Side-chain chemistry at a sulfurtransferase interface

The site on this sulfurtransferase from Hyphomicrobiales posed a mixed chemical problem. Two phenylalanines, a proline and a methionine offered nonpolar surface, while nearby arginines carried positive charges that are costly to remove from water. A 93-residue minibinder had to accommodate both, using its first and third helices.

Target sequence: MGGSGTSKHPALIQGQPPEDYAGDVTVDEAWRVLLEDKDSVLIDVRTNAEWSFVGVPDTSALGKELFCIEWQTFPTMNVNEEFTATVAQAVKEAGVSEDANLFFLCRSGVRSRSAAVAMTAVGFKAAHNIAGGFEGDLDEERHRGRSNGWKAAGLPWRQN

Starting binder sequence: SLLQFLLRILLALAVSLMNDDNLPEATLKTYRAQLRIIKRELPEVEKQMLREAGGDRAERARLKFFFELNDDFIDAFIADINRRIARIRRARQ

Predicted starting complex, target first:
């Protein structure tokens, strides 16, 4: 169902977009679209603690800025009430339209799905969730980064 | 509450680690000891809060996510501290 998507049309894991957001993409499909579609945006919605202490995607090969806007804030994990306004402002300042492909990334795909749903509700037509997120799901030994996700896929990332 | 107290300490330690690359070894050891205390206390707080949530599936899921993520944060902070202490000790040699 995916595989032959155009630069503007990501291949969706669900095959068809669900009603409340643009759908899930694999990390490799997100990378492809980010590389090929100059207007596409990667948005990391993890906490600032995760950015500081776990690491971040390295977008230098894409020639793109990584947008970092928390969906939930450390340490309480309360939802960021300013999330949709902050994303909309950042996208607007970057000169990117509400039709552009947005790819939301979190730890394993849960927060970023919520983020994609929230942005769809305010008018963004192509808000996608990156399935598996940055660190991925727990494997049999209860470790992340081995079964799915940005790290497991071998995509570039850095730690400061 | 005990949870609020522990989270305030956790936040203060994280902010200090984020904003100061030159923390001395003695301070880093103190932070690590405090983080180890918080790591021991959080599971007991989690058990109590899960008992209070009872069969509320959404609340239980929210609590499990909250405690799992903060436990992972503590491990990441301790790992960062250990790297800094090693760097300080190498520079002394």
């Amino acid at each position: 169902m995916g595989g032959s998507g155009t630069s503007k049309h990501p291949a969706l894991i669900q095959g068809q977009p669900p009603e409340d957001y643009a759908g899930d993409v694999t990390v490799d499909e997100a990378w492809r679209v980010l590389l090929e579609d100059k207007d596409s945006v990667l948005i990391d919605v993890r906490t600032n603690a995760e950015w500081s202490f776990v690491g971040v995607p390295d977008t230098s090969a894409l020639g793109k800025e990584l947008f970092c806007i928390e969906w939930q804030t450390f340490p309480t994990m309360n939802v960021n009430e300013e999330f949709t306004a902050t994303v909309a402002q950042a996208v607007k300042e970057a000169g990117v339209s509400e039709d552009a492909n947005l790819f939301f990334l979190c730890r394993s795909g849960v927060r970023s799905r919520s983020a994609a749903v929230a942005m769809t509700a305010v008018g963004f037509k192509a808000a996608h969730n990156i399935a598996g997120g940055f660190e991925g799901d727990l494997d049999e030994e209860r470790h992340r980064g081995r079964s799915n996700g940005w790290k497991a896929a071998g995509l570039p990332w850095r730690q400061n | 509450s005990l949870l609020q107290f522990l989270l305030r300490i956790l936040l203060a330690l994280a902010v200090s680690l984020m904003n100061d690359d030159n923390l001395p070894e003695a301070t880093l050891k103190t932070y690590r000891a405090q983080l180890r205390i918080i790591k021991r206390e959080l599971p007991e707080v989690e058990k109590q809060m899960l008992r209070e949530a009872g069969g509320d599936r959404a609340e239980r899921a929210r609590l499990k996510f909250f405690f799992e993520l903060n436990d992972d944060f503590i491990d990441a902070f301790i790992a960062d501290i250990n790297r800094r202490i090693a760097r300080i000790r190498r520079a002394r040699q």

All structures were computer models, and the effects on binding were predicted from them rather than measured. Each design was made from, and compared with, the best one so far, called the reference; initially this was the starting binder.

1. The edit F66V shortened the binder's Phe66, in helix 3, which lay against target Thr76 and Met77. The edited binder was predicted to bind about as avidly as the reference, and the edit was not kept. Valine only grazed target Pro75, Thr76 and Met77, suggesting that the ring's packing had brought little net benefit.

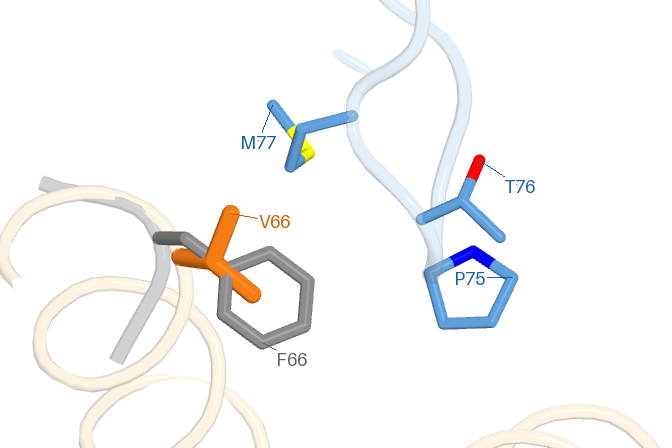
F66V beside target Pro75, Thr76 and Met77, with the old side chain in gray, the new one in orange and target residues in blue. Throughout, dashed lines are the polar contacts of just the one model drawn; the text counts only contacts that most of the models share.

2. In helix 1, L17W put tryptophan in place of a leucine that touched target Phe53. In silico, affinity declined sharply relative to the reference, so Leu17 stayed. The binder could not be placed reliably on the target, leaving no contacts to interpret. The indole may have been too bulky for the space that leucine occupied.

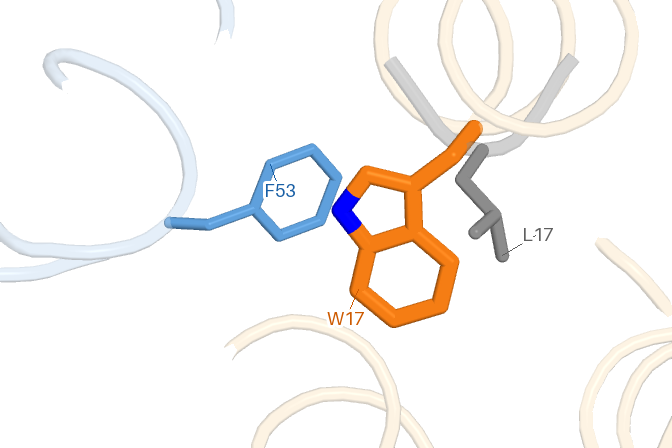
L17W shown with target Phe53.

3. D80L removed the charge from the binder's Asp80, a helix 3 residue that also rested on target Phe53. This edit was expected to make binding much weaker and was dropped. No dependable model of the complex emerged, so the cause remained uncertain. An aromatic neighbor was apparently not enough to make leucine suitable here.

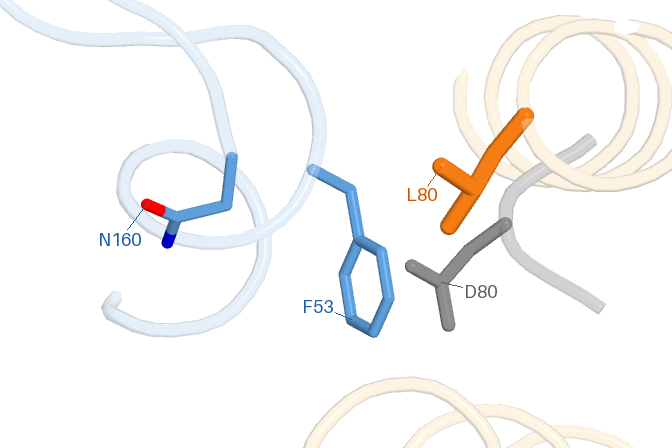
D80L shown with target Phe53 and Asn160.

4. A14L enlarged the binder's Ala14, whose methyl group met target Phe74 from helix 1. Predicted affinity turned out lower, and alanine was retained. Leucine reached target Ala49 and Phe53 as well as Phe74, but binder Leu11 lost target Phe74 and binder Met18 lost target Ala49. The larger side chain probably gained its contacts at its neighbors' expense.

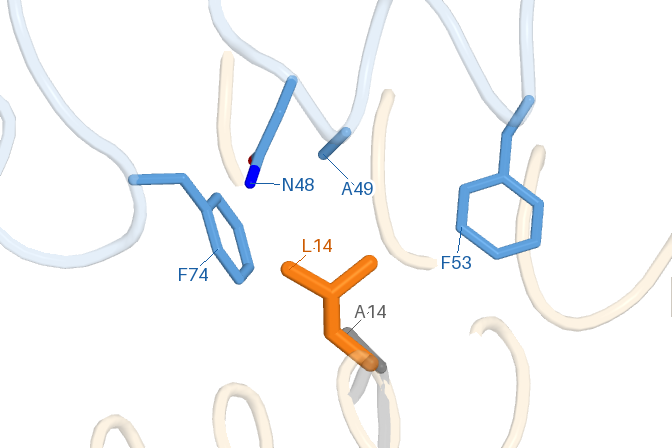
A14L among target Asn48, Ala49, Phe53 and Phe74.

5. D72L replaced the binder's Asp72, in helix 3, which lay against target Arg107 and formed a salt bridge with it. This design was predicted to bind far less avidly than the reference and was set aside. Leucine still touched the arginine but could not pair with its charge, which suggested that the carboxylate was the valuable feature.

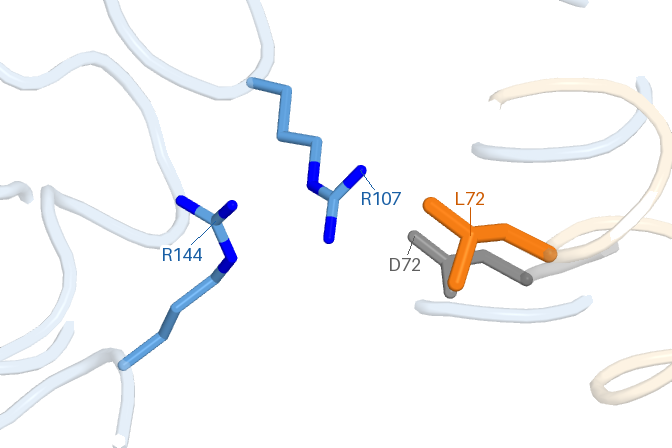
D72L beside target Arg107 and Arg144.

6. D80I exchanged the binder's Asp80, next to target Phe53, for a β-branched isoleucine. Computed affinity fell far below that of the reference, and aspartate remained. As with leucine, no trustworthy bound arrangement was found. The two results implied that branched aliphatic side chains suited this position poorly in the starting binder, without showing why.

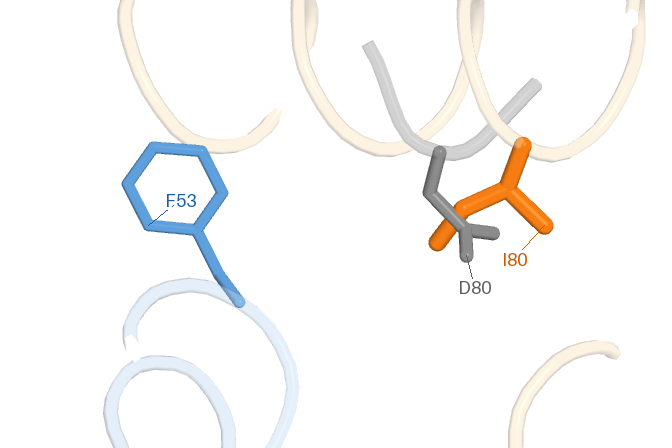
D80I shown with target Phe53.

7. F73T put a small polar residue in place of the binder's Phe73, which reached from helix 3 to target Thr47, Ala49, Glu50, Phe74 and Met77. The edit was predicted to make binding much tighter, and this design became the reference. Thr73 touched only target Phe74; meanwhile binder Leu69 gained target Arg111 and binder Phe65 lost target Met77. The large ring may have crowded the interface or shielded target Glu50 from water. Touching many residues need not mean fitting well.

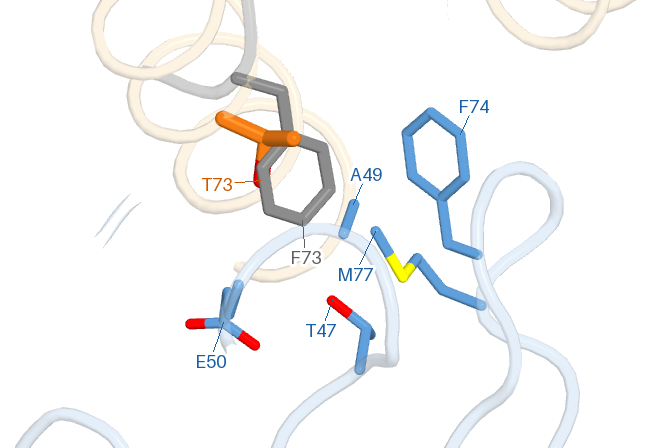
F73T among target Thr47, Ala49, Glu50, Phe74 and Met77.

8. E68D and R87E were made together in helix 3. The binder's Glu68 had lain along target Arg107 and formed salt bridges with it and Arg144, while binder Arg87 only brushed target Asn160. Modelled affinity turned out essentially unchanged, and neither edit was kept. Asp68 preserved both salt bridges, Glu87 made no lasting contact, and binder Leu69 lost target Arg111. A shorter acid therefore seemed adequate at position 68.

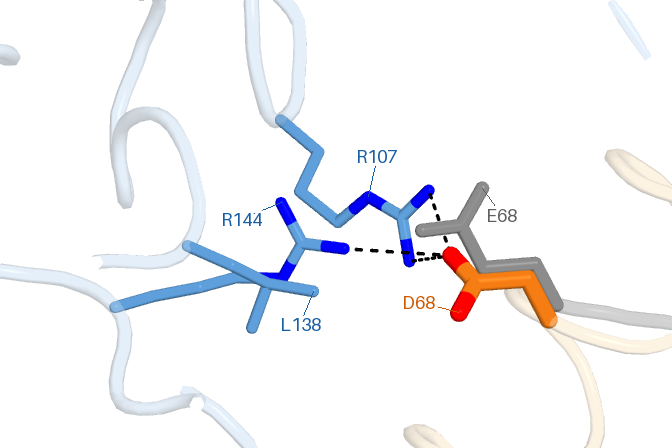
E68D beside target Arg107, Leu138 and Arg144.

9. L7F and A14G changed two helix 1 residues, Leu7 resting on target Pro75 and Ala14 on target Phe74. With both edits, the binder was expected to bind far less avidly than the reference, and the pair was discarded. Its placement on the target was uncertain. Phenylalanine might have crowded the proline, or glycine might have loosened the helix, but the effects could not be separated.

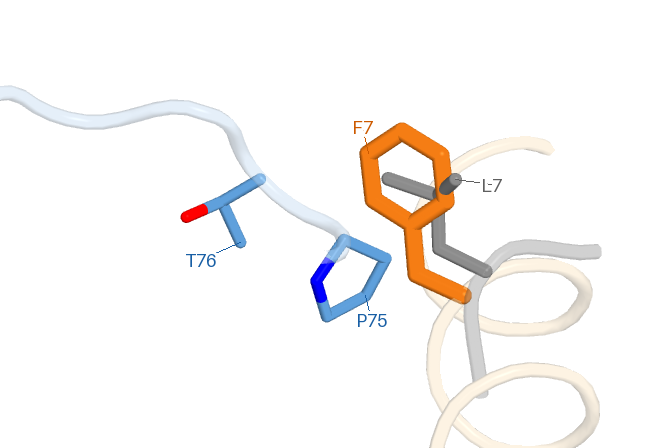
L7F beside target Pro75 and Thr76.

10. E68Y substituted a neutral aromatic residue for the binder's Glu68, the salt-bridge partner of target Arg107 and Arg144. In silico, affinity dropped steeply relative to the reference, so glutamate stayed. The model gave no reliable binding geometry. Loss of charge pairing was a plausible cause, as was the bulk of the ring.

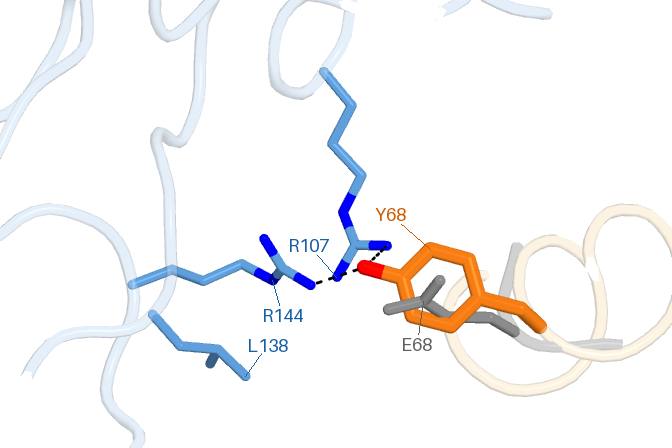
E68Y shown with target Arg107, Leu138 and Arg144.

11. E68W placed tryptophan at the same binder position, where glutamate paired with the two target arginines. The edit was predicted to make binding much weaker and was not adopted. Trp68 lay against target Arg107, but both salt bridges vanished and binder Leu69 lost that arginine. Binder Phe65 gained packing with target Gln72, and binder Asp72 with target Arg107. Although an indole can interact favorably with a cation, such contacts apparently could not replace the ion pairs.

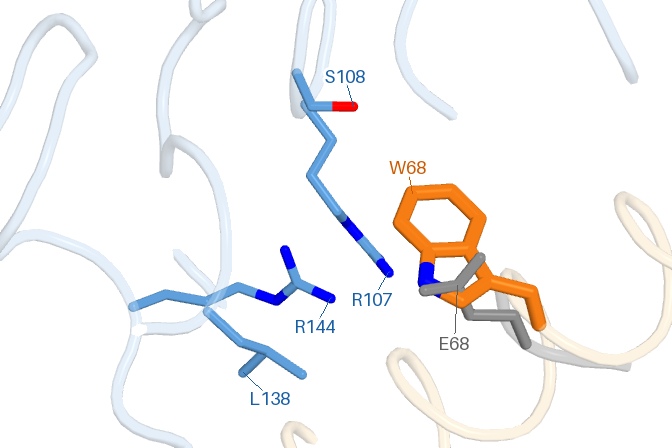
E68W among target Arg107, Ser108, Leu138 and Arg144.

12. L7Q and E68S introduced neutral polar side chains at the binder's Leu7, which touched target Pro75, and Glu68, which bridged target Arg107 and Arg144. Computed affinity turned out lower, and the reference stood. Gln7 still met the proline, Ser68 hydrogen-bonded to target Arg107, and binder Phe65 gained target Val110. However, binder Leu10 and Ala14 lost target Phe74, and binder Asn70 lost its hydrogen bond to the target's Pro75 backbone. These losses and the missing salt bridges probably contributed, though neither edit could be blamed alone.

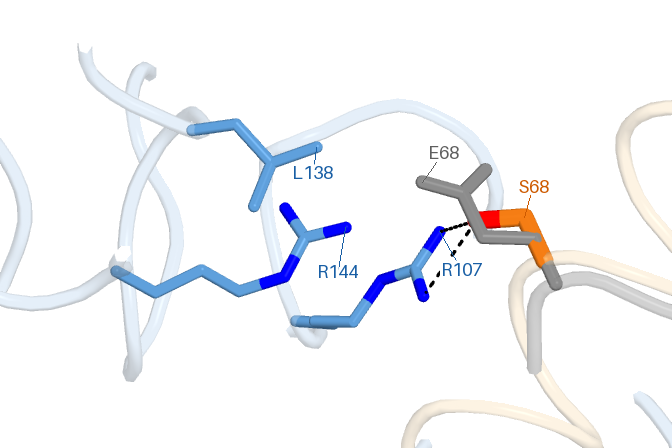
E68S beside target Arg107, Leu138 and Arg144.

13. F77M replaced the binder's Phe77, a helix 3 ring in contact with target Ala49, Phe53 and Phe74. This design was predicted to bind more avidly than the reference and took its place, carrying F73T along. The new methionine touched only target Phe53, which binder Ala14 now reached too. A slimmer, flexible side chain may have let both helices settle around the target's ring.

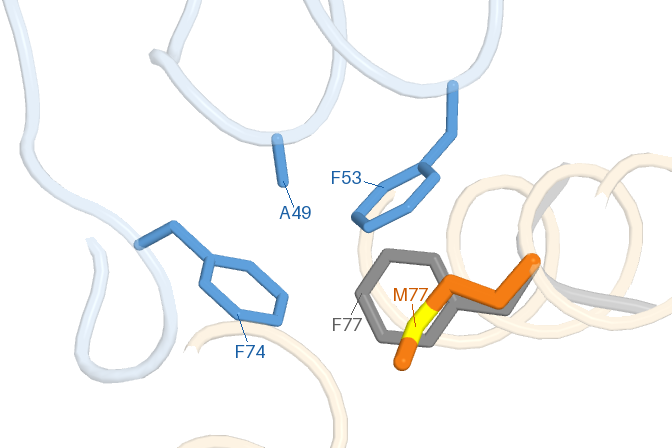
F77M among target Ala49, Phe53 and Phe74.

14. F66N and D80F removed one ring from helix 3 and added another. Binder Phe66 had rested on target Thr76 and Met77, and binder Asp80 on target Phe53. Together the edits were expected to make binding tighter, and both entered the reference. Asn66 hydrogen-bonded to target Gln72 while still touching target Met77, and Phe80 met target Phe53 and Asn160. Binder Phe65 gained target Val110 and binder Asn70 gained target Met77, while binder Glu68 stopped packing against target Arg107. The hydrogen bond, the aromatic contact or both could have supplied the gain.

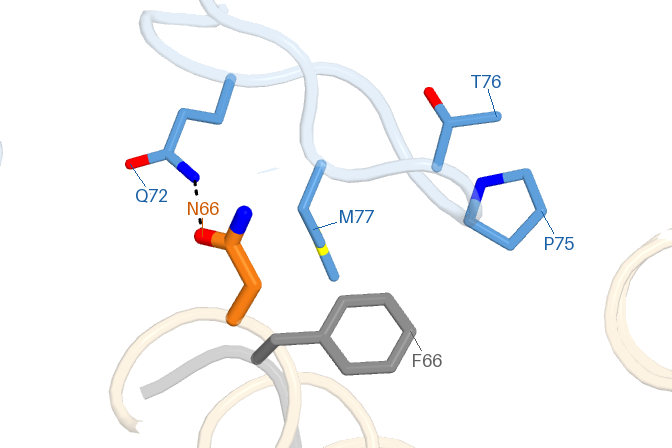
F66N among target Gln72, Pro75, Thr76 and Met77.

15. L63I and F80N altered two helix 3 residues: Leu63, which had no persistent target contact, and Phe80, which touched target Phe53 and Asn160. Predicted affinity turned out about the same, so the reference was retained. Ile63 likewise made no stable contact, and Asn80 kept only target Phe53. An aromatic ring thus seemed dispensable at position 80, unless the other edit masked its loss.

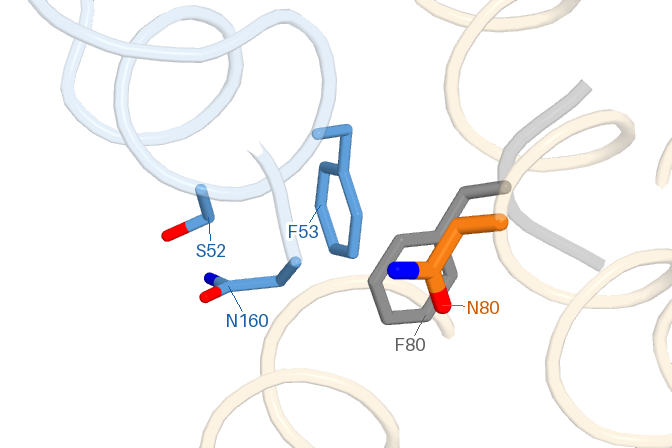
F80N beside target Ser52, Phe53 and Asn160.

16. A14W put an indole on helix 1 where the binder's Ala14 touched target Phe53 and Phe74. In silico, affinity declined relative to the reference, and the edit was left out. Trp14 contacted target Asn48, Ala49, Phe53 and Phe74 and hydrogen-bonded to Ser52. Yet binder Leu11 lost target Phe74, and binder Met18 lost target Asn48 and Ala49. As with leucine here, added bulk appeared to displace useful neighboring contacts.

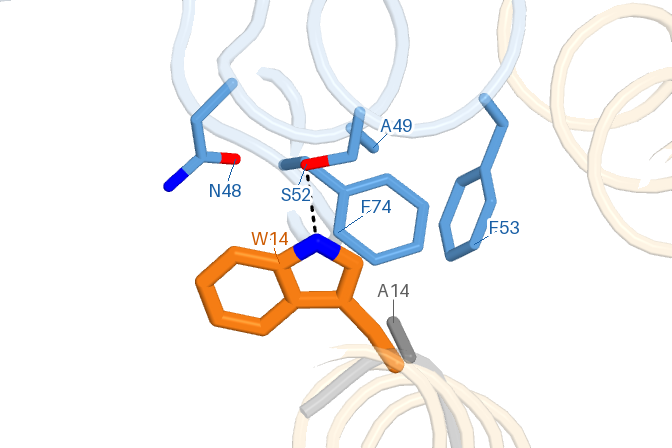
A14W among target Asn48, Ala49, Ser52, Phe53 and Phe74.

Design 14, carrying F66N, F73T, F77M and D80F, ranked best overall. It was predicted to bind far more tightly than the starting binder, and its interface was modelled with confidence.

Final binder sequence: SLLQFLLRILLALAVSLMNDDNLPEATLKTYRAQLRIIKRELPEVEKQMLREAGGDRAERARLKFNFELNDDTIDAMIAFINRRIARIRRARQ

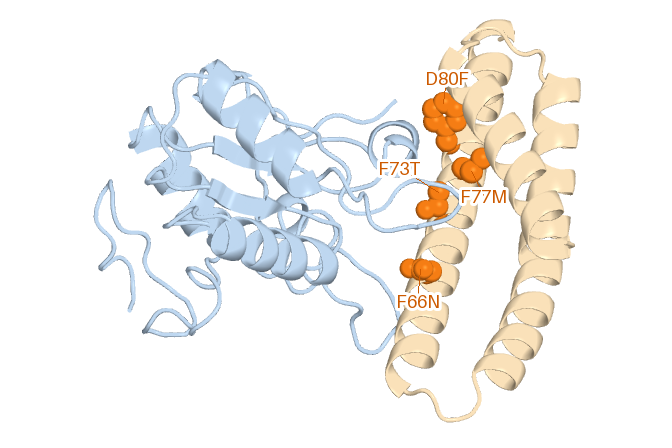
The whole final complex, with the target in pale blue, the binder in pale orange and side chains that differ from the start as orange spheres.

The predictions favored a nonpolar face on helix 1, with binder Leu7, Leu10 and Leu11 covering target Phe74 and Pro75, and binder Leu17 and Met18 meeting target Phe53. Position 14 did best as alanine, small enough to touch both target rings while leaving room for its neighbors.

On helix 3, they favored acids facing target Arg107 and Arg144: aspartate at binder position 72, and glutamate or probably aspartate at 68. Threonine at 73 and methionine at 77 were each preferred to phenylalanine, the former by a large margin. Binder Phe65 and Leu69 supplied packing around target Arg111, while binder Asn66, Asn70 and Arg83 hydrogen-bonded to target Gln72, the Pro75 backbone, and the backbones of Phe53 and Asn160, respectively. Binder position 66 appeared tolerant. Position 80 accepted aspartate, phenylalanine or asparagine, all ending in flat groups, although they were not all compared in the same background.

The predictions disfavored extra bulk at binder position 14, tryptophan at 17, loss of negative charge at 68 or 72 and, at least in the starting binder, leucine or isoleucine at 80. Overall, they favored modestly sized side chains in the center of the interface, around the target's phenylalanines, and carboxylates paired with its Arg107 and Arg144.